# Side chain swaps in a minibinder against a Lachnoclostridium XRE-family regulator

The target is a Lachnoclostridium transcriptional regulator containing an XRE-family HTH domain.

Target sequence: MKSIGERIKALRKNAHLTQQALGVIVDLHGSNISRVEQNMVVPTGDVIAKMSEYFHVSCDYILRGASADGTPQTDIALTDHVKLQITSAADAEEDNNVKILEEFCPLLVQLNENNQEELLEILKIKLKHQQNV

Starting minibinder: DDDDDDDDDDDDGKLYIYIYIYYYENENGEIMLTATMFVRKGKRRRVIQFTLIAEKEYLGVAQSLFKFITLFTKLLFLLNQ

A model of the two together, with the target as the first chain:
Amino acid sequence: MKSIGERIKALRKNAHLTQQALGVIVDLHGSNISRVEQNMVVPTGDVIAKMSEYFHVSCDYILRGASADGTPQTDIALTDHVKLQITSAADAEEDNNVKILEEFCPLLVQLNENNQEELLEILKIKLKHQQNV
Amino acid sequence: DDDDDDDDDDDDGKLYIYIYIYYYENENGEIMLTATMFVRKGKRRRVIQFTLIAEKEYLGVAQSLFKFITLFTKLLFLLNQ
């Protein structure tokens, strides 16, 4: 289970930021970023809002991972050694794409690499035709 | 064409997808590959996150699957907008 600190660390590393650089962005010292990432302190609402704006994620994602502990998330065993967890925070009617992912991911991973690429190209072609472009 | 994406108020129904990818190793030594997708169409906003979890020795397989699933998911949202 990921924590607030783990999510913040992941966002920072994905953006190729040092702790000091993130600190400048959100008006904290780098040592405080380190403490936040280690789950030693919880960032203030202002800091969370600045992270939300900079990383283009909701404050709810930062605080709760789109869902609190005990909130439903889908675990899908893709192989004996690889598992997929899916979490969404959307209006109820938007869950349909998540259900498609849950159904199809076990099948998708059984495709060899060439067939995976072919499927993606077929979807791109379908998208083009759907848009009349 | 960067300016047209934000200035188009003529309800073109455009779907905007922003994908942030990050990865880390958890305390059990497993690799966590995470994609957070922000999907916006008009007033509707959605956040979908998925995480591939794998032992370190399966990192190559996990990375390949992660890239495939991420792109498949993006195309799925574009097709079902």
């Amino acid at each position: 289970m990921k924590s607030i600190g783990e999510r913040i660390k992941a966002l920072r590393k994905n953006a190729h930021l040092t702790q000091q650089a993130l600190g400048v962005i959100v008006d904290l010292h780098g040592s405080n970023i380190s403490r936040v990432e280690q789950n030693m302190v919880v960032p203030t609402g202002d800091v969370i809002a600045k992270m939300s704006e900079y990383f283009h994620v909701s404050c709810d994602y930062i605080l709760r991972g789109a869902s609190a502990d005990g909130t439903p998330q889908t675990d899908i065993a893709l192989t004996d050694h690889v598992k997929l967890q899916i979490t969404s925070a959307a209006d109820a009617e938007e869950d349909n794409n998540v259900k498609i992912l849950e159904e199809f991911c076990p099948l998708l991973v059984q495709l060899n690499e060439n067939n995976q690429e072919e499927l993606l190209e077929i979807l791109k072609i379908k998208l083009k035709h759907q848009q009349n472009v | 064409d960067d300016d047209d994406d934000d200035d188009d108020d003529d309800d073109d129904g455009k779907l905007y997808i922003y994908i942030y990818i990050y990865y880390y190793e958890n305390e059990n030594g497993e690799i966590m590959l995470t994609a957070t997708m922000f999907v916006r169409k008009g007033k509707r906003r959605r956040v979908i996150q998925f995480t591939l979890i794998a032992e370190k020795e399966y990192l190559g397989v996990a990375q390949s699957l992660f890239k495939f699933i991420t792109l498949f998911t993006k195309l799925l949202f574009l097709l079902n907008q």

All structures and outcomes here come from computational prediction, with nothing measured in an assay.

## The binder's helix and pairing strand

The first candidate combines F38L and L65K. Binder F38 has no steady contact, while L65, on the helix, rests against target V109. The predicted call is worse binding. L38 stays uninvolved, and K65 hydrogen bonds to the target's V109 backbone in a shifted pose. A charged group is probably a poor trade for hydrophobic packing here.

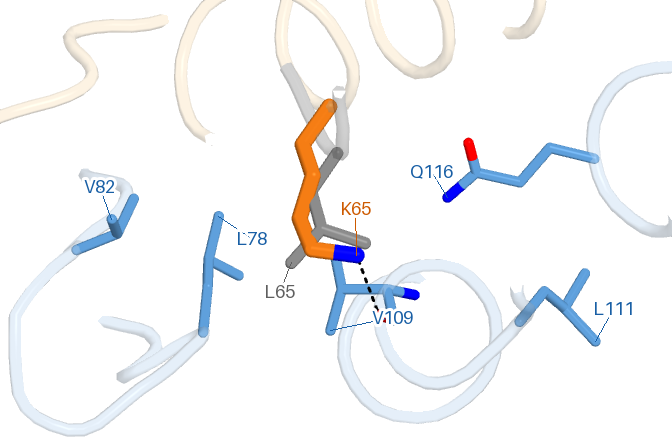
L65K near target V82 and V109, with the old side chain gray, the new one orange and target residues blue. Dashes in these pictures mark polar contacts in a single prediction; the description keeps to bonds found in a majority of the models.

Next come Y20W, F50Y and T51L. Binder Y20 has no steady partner, F50 lies against target L84 and I86, and T51 pairs backbone to backbone with target Q85. Modelled affinity probably stays level with the starting design. W20 reaches target V42 and L51 adds packing on target R64 and Q85. The original pairing and aromatic packing survive, which may matter more than these additions.

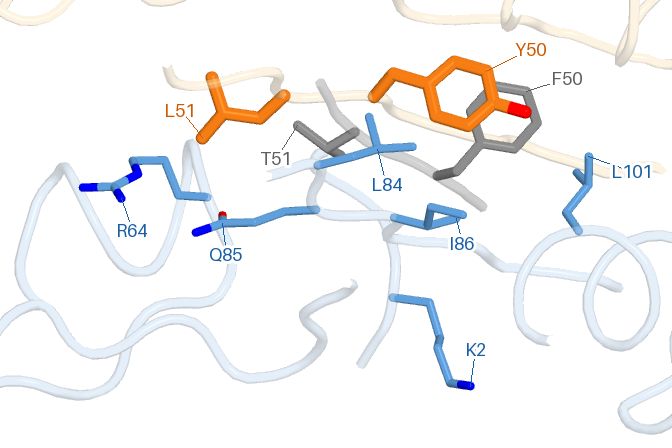
T51L and F50Y with target R64, L84, Q85 and I86.

Y24F and R46Q change binder Y24, which has no lasting contact, and R46, which touches target A90. With both in place, the binder is expected to bind about the same. F24 remains idle and Q46 still touches target A90, a contact that apparently needs no charge.

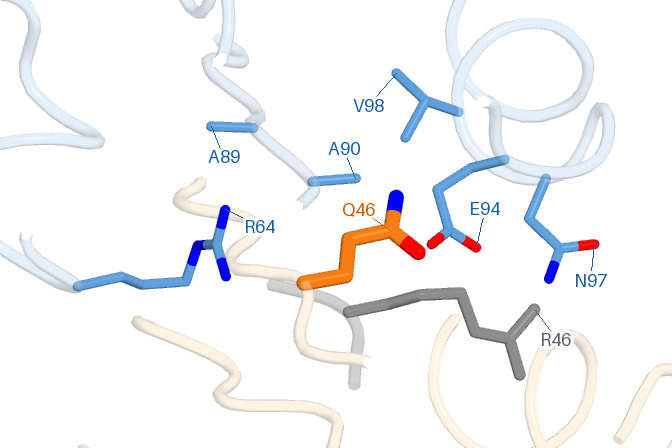
R46Q with target A89, A90 and E94.

Still on the starting design, take Y22R, F68L and L78K. Binder Y22 touches target N14, F68 sits among target L108, Q116 and L120, and L78 meets target L127. The computed call is better binding, making this the best design so far. R22 loses its contact, L68 and K78 keep theirs, and binder F72 trades target L119 for F104. A smaller residue at 68 may let the helix settle differently, though no swap is isolated.

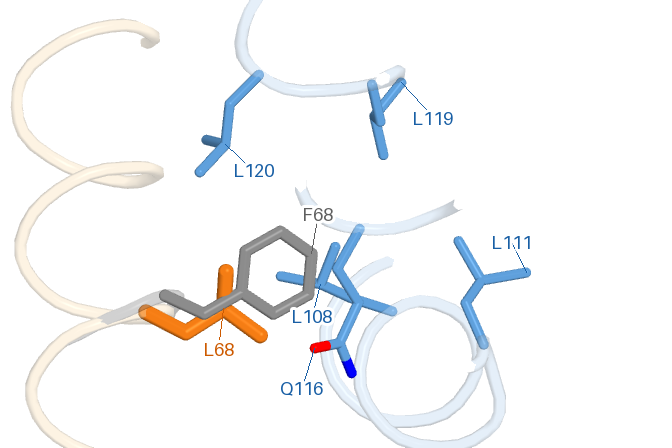
F68L among target L108, Q116 and L120.

L79Y and N80R alter the helix's end, where binder L79 packs against target L123, K126 and L127 and hydrogen bonds through its backbone to Q130. Binder N80 bonds to target N97. Predicted affinity probably sinks below the best design so far. R80 keeps that bond and adds target I100, but Y79 touches only target Q130. Losing leucine's hydrophobic contacts is the likely cost.

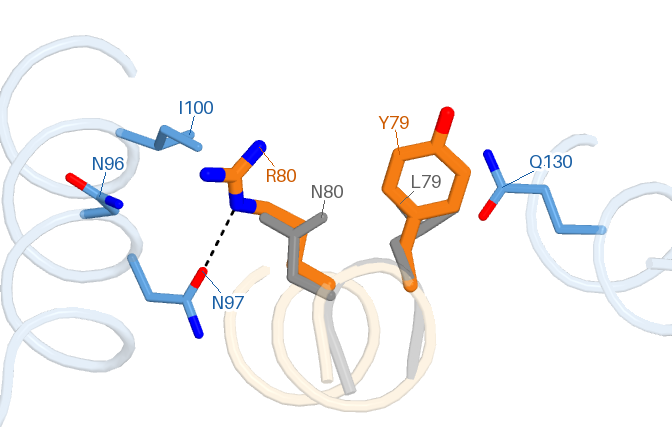
L79Y and N80R near target N97, I100 and Q130, with the old binder laid onto the new pose.

Now consider L65I and L76V. Binder L65 touches target V82 and V109, and L76 touches target N97, I100 and L101. In the model, this binder plausibly binds better, and both swaps carry forward. I65 keeps its partners, V76 lets go of target L101, and binder F72 gains target C105 and L120. These compact, branched side chains may help the ring seat more fully.

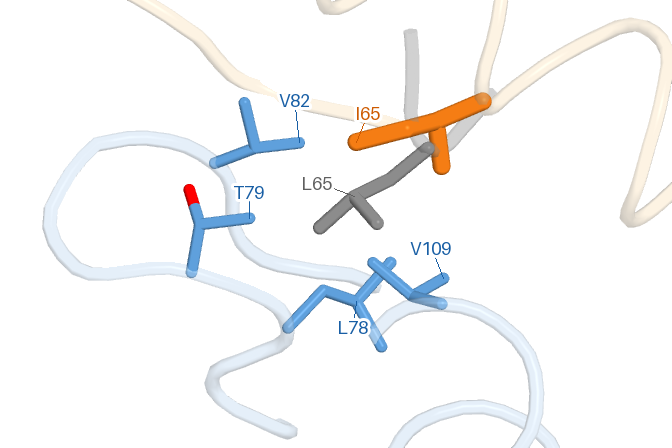
L65I with target L78, T79, V82 and V109.

## The strand edge and the hydrophobic face

The next candidate carries R46Q, I48L and S64R. Binder R46 touches target A90, I48 grazes target I86, T87, V98 and L101, and S64 has no steady partner. The prediction calls it worse. R64 forms a salt bridge with target E113 and L48 meets target S88, but Q46 makes only glancing contact, and binder L52 and I65 lose target V82. Since R46Q was tolerated earlier, the other swaps or the combination look more suspect.

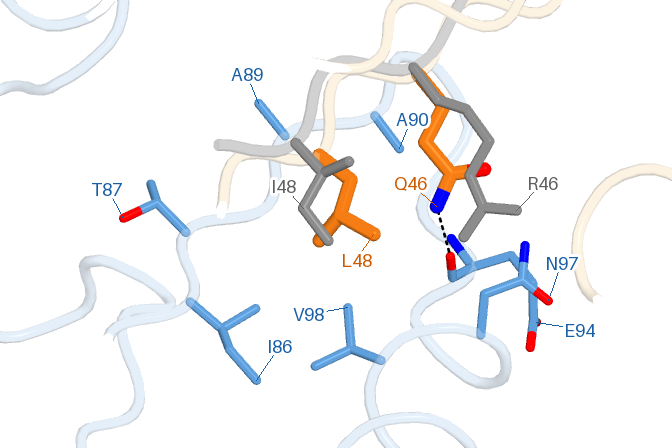
R46Q and I48L with target I86, T87, A90 and V98.

D5N, R46Y and F72Y come together. Binder D5 has no regular contact, R46 touches target A90, and F72 nestles among target L101, F104, C105, L108, L120 and L123. Computed affinity probably falls far below the best design so far. Y72 hydrogen bonds to the target backbone at Q116 and L120 but leaves L101 and C105, while Y46 only skims the surface. The added hydroxyl may pull the ring out of position in a nonpolar pocket.

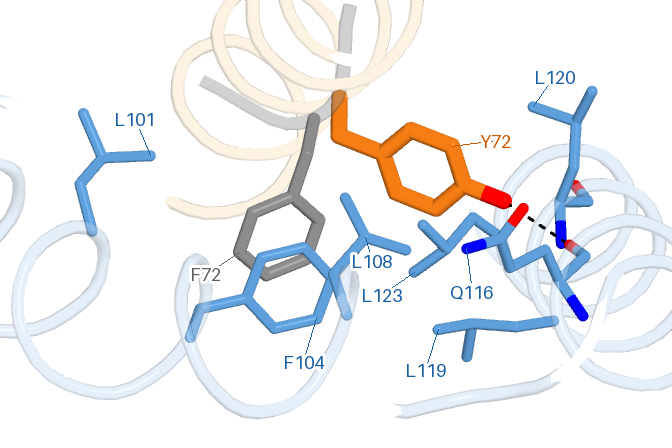
F72Y among target L101, F104, L108, Q116 and L120.

T51I and I53M sit where the binder's backbone pairs with target Q85 and K83, both of which the I53 side chain also touches. With these swaps, the binder is predicted to bind far worse. The pose moves, yet I51 and M53 keep the same partners, so the contacts don't explain the drop.

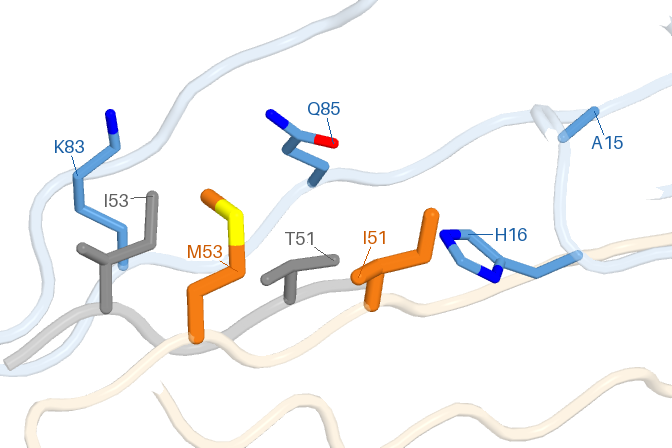
I53M and T51I with target K83 and Q85.

L52W and L68F enlarge two binder leucines, L52 against target V82 and L84, and L68 against target L108 and Q116. The modelled call is far worse. No reliable pose emerges, so there are no new contacts to read. The starting design accommodated F68, which makes crowding by tryptophan the likelier cause.

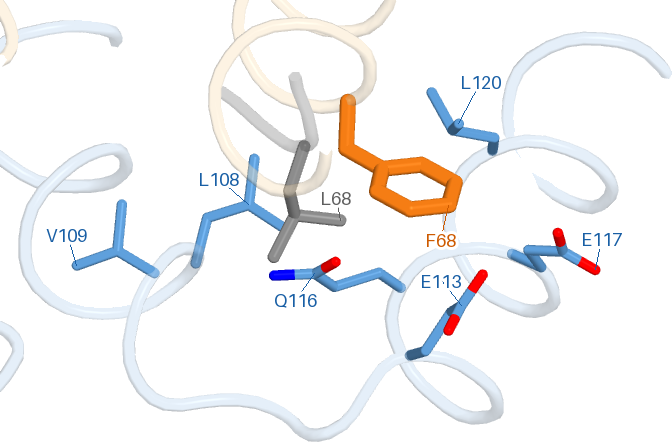
L68F with target L108, Q116 and L120.

With R46K and T73H, the old contacts are binder R46 on target A90 and binder T73 on target L101. Affinity is expected to sink far below the best design so far. K46 makes a salt bridge with target D95, and H73 still meets target L101 in a shifted pose. A larger polar ring may fit poorly against that leucine, but the contacts show no clear cause.

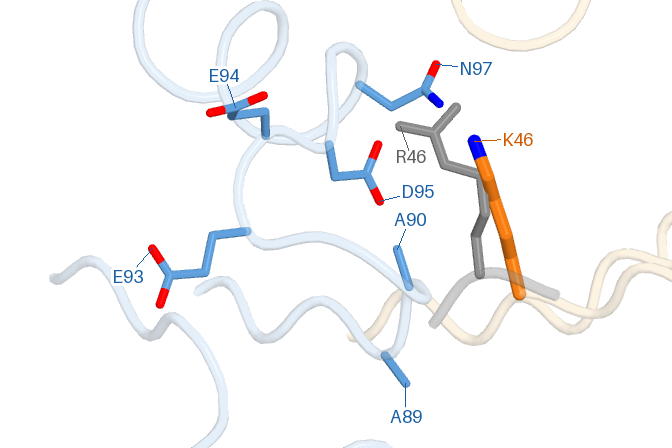
R46K near target A90, E94 and D95.

Next are I69M, L79F and N80S. Binder I69 touches target C105, L79 holds target L123, L127 and Q130, and N80 bonds to target N97. The resulting binder is computed to bind far worse. M69 adds target L84, but neither F79 nor S80 keeps a steady contact, and binder F72 loses target L101. Releasing the helix's end probably outweighs methionine's extra reach.

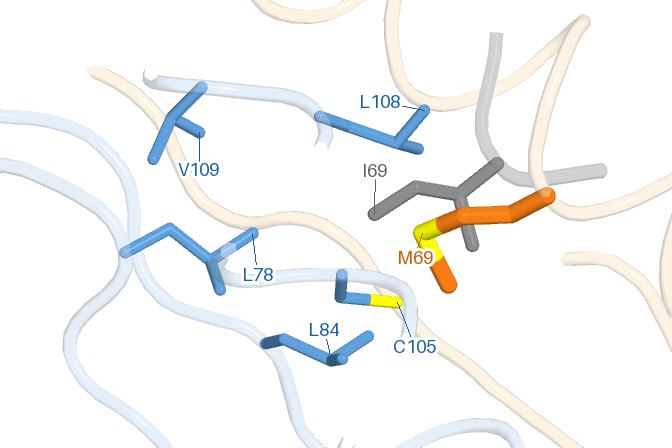
I69M with target L84, C105 and L108.

F72M and L79K replace the binder's ring in the pocket around target F104 and its leucine against target L123 and L127. The predicted verdict is far worse. M72 retains only target L101, F104 and L123, and K79 merely brushes target N97 and Q130. Both swaps give up hydrophobic packing, so either could be responsible.

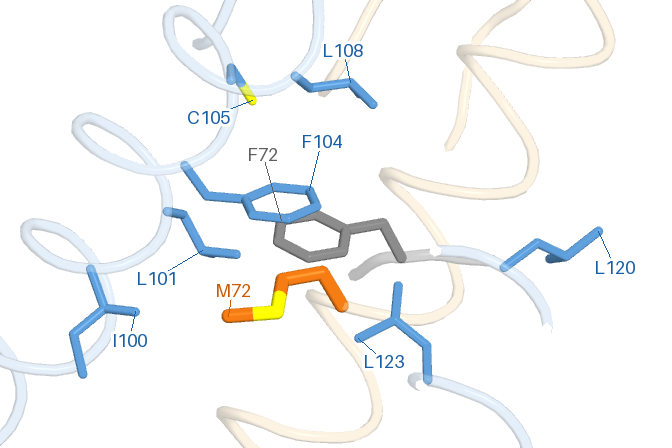
F72M among target L101, F104, C105, L108 and L123.

## Along the strand and the helix flanks

L52I and L71E change binder L52, against target V82 and L84, and binder L71, against target L120. Modelled affinity probably rises above the best design so far, and this candidate takes over. I52 keeps only target L84, and E71 hardly reaches target L120. The contacts don't explain the gain, although isoleucine's preference for strands could contribute.

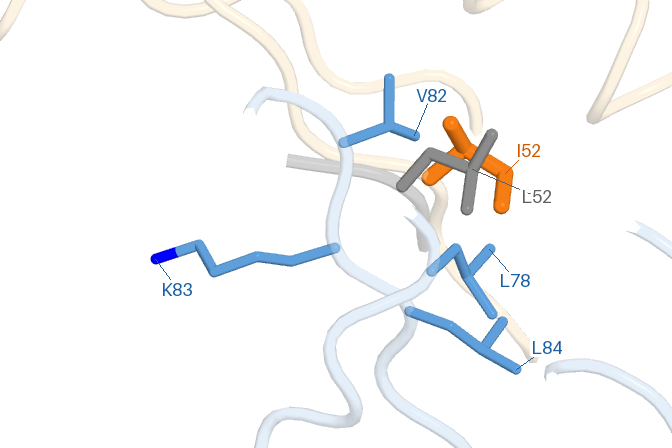
L52I with target V82, K83 and L84.

Then come Y24F, V47I and S64R. Binder V47 pairs with the backbone of target A89, while Y24 and S64 lack steady partners. By prediction, this binder plausibly binds about the same. I47 preserves the pairing, and R64 again bridges to target E113. That salt bridge has accompanied no gain in either candidate, perhaps because water competes for the charges.

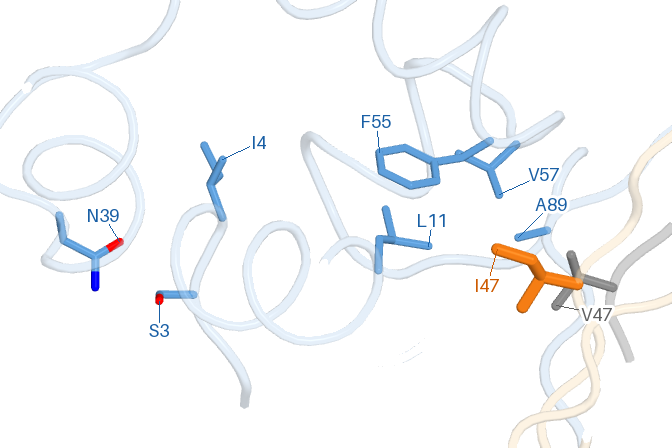
V47I with target F55, V57 and A89.

In D4L, T51N and E71R, binder D4 starts without a steady contact, T51 pairs with target Q85, and E71 grazes target L120. The computed call is no difference. L4 brushes target Q19 and N51 adds a hydrogen bond to target Q85. R71 packs against target L120 and bridges to E117, but lies near the target's positively charged K124, so attraction and repulsion may cancel.

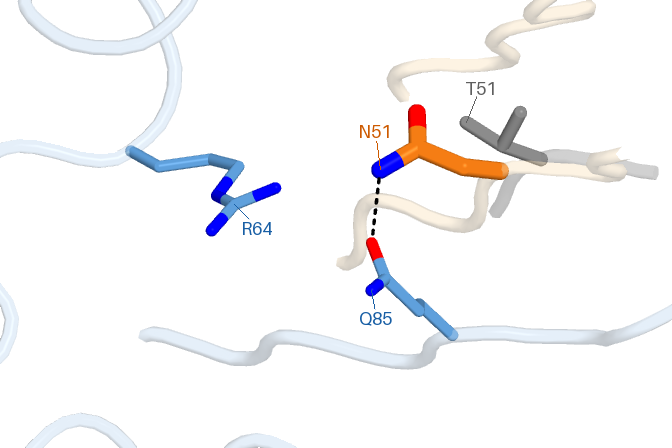
T51N with target R64 and Q85.

D4N, R40E and L79V change binder D4 and R40, neither steadily engaged, and L79, which packs against target L123 and L127. Predicted affinity probably drops below the best design so far. E40 skims target T44 and G45. V79 keeps target L127 and its backbone bond to Q130 but loses L123, suggesting that valine is too short to span the patch.

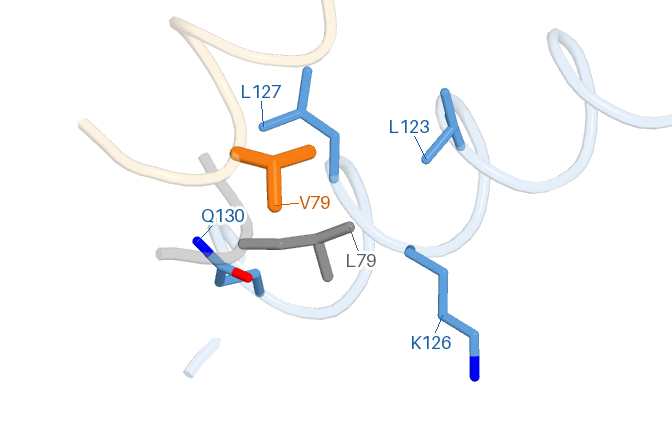
L79V with target L123, K126, L127 and Q130.

## The whole interface

The overall best design carries Y22R, L52I, L65I, L68 from F68L, L71E, L76V and L78K, and is predicted to bind far better than the start, with a confidently modelled interface.

Final sequence: DDDDDDDDDDDDGKLYIYIYIRYYENENGEIMLTATMFVRKGKRRRVIQFTIIAEKEYLGVAQSIFKLITEFTKLVFKLNQ

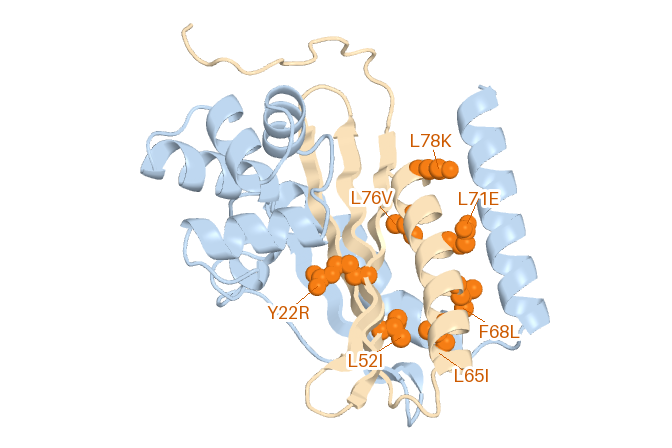
The final complex, with the target pale blue, the binder pale orange and side chains that differ from the start as orange spheres.

The predictions favor a binder that pairs a strand with the target and lays a hydrophobic helix across its helices. Binder positions 47, 49, 51 and 53 make backbone hydrogen bonds with target A89, T87, Q85 and K83. Between them, binder F50 and I52 cover target L84, with F50 also reaching I86.

On the binder's helix, the favored arrangement is phenylalanine at 72, in the pocket around target F104, and leucine at 79, spanning target L123 and L127. Every candidate replacing either fared worse in the predictions. Moderate aliphatic side chains suit binder 65, 68 and 76, N80 supplies a hydrogen bond to target N97, and binder 71 and 78 tolerate charge.

The predictions argue against lysine at binder 65, tryptophan at 52, and the pairs T51I with I53M and R46K with T73H. New salt bridges brought no evident benefit. Because every candidate combined swaps, each preference for a single position remains an inference.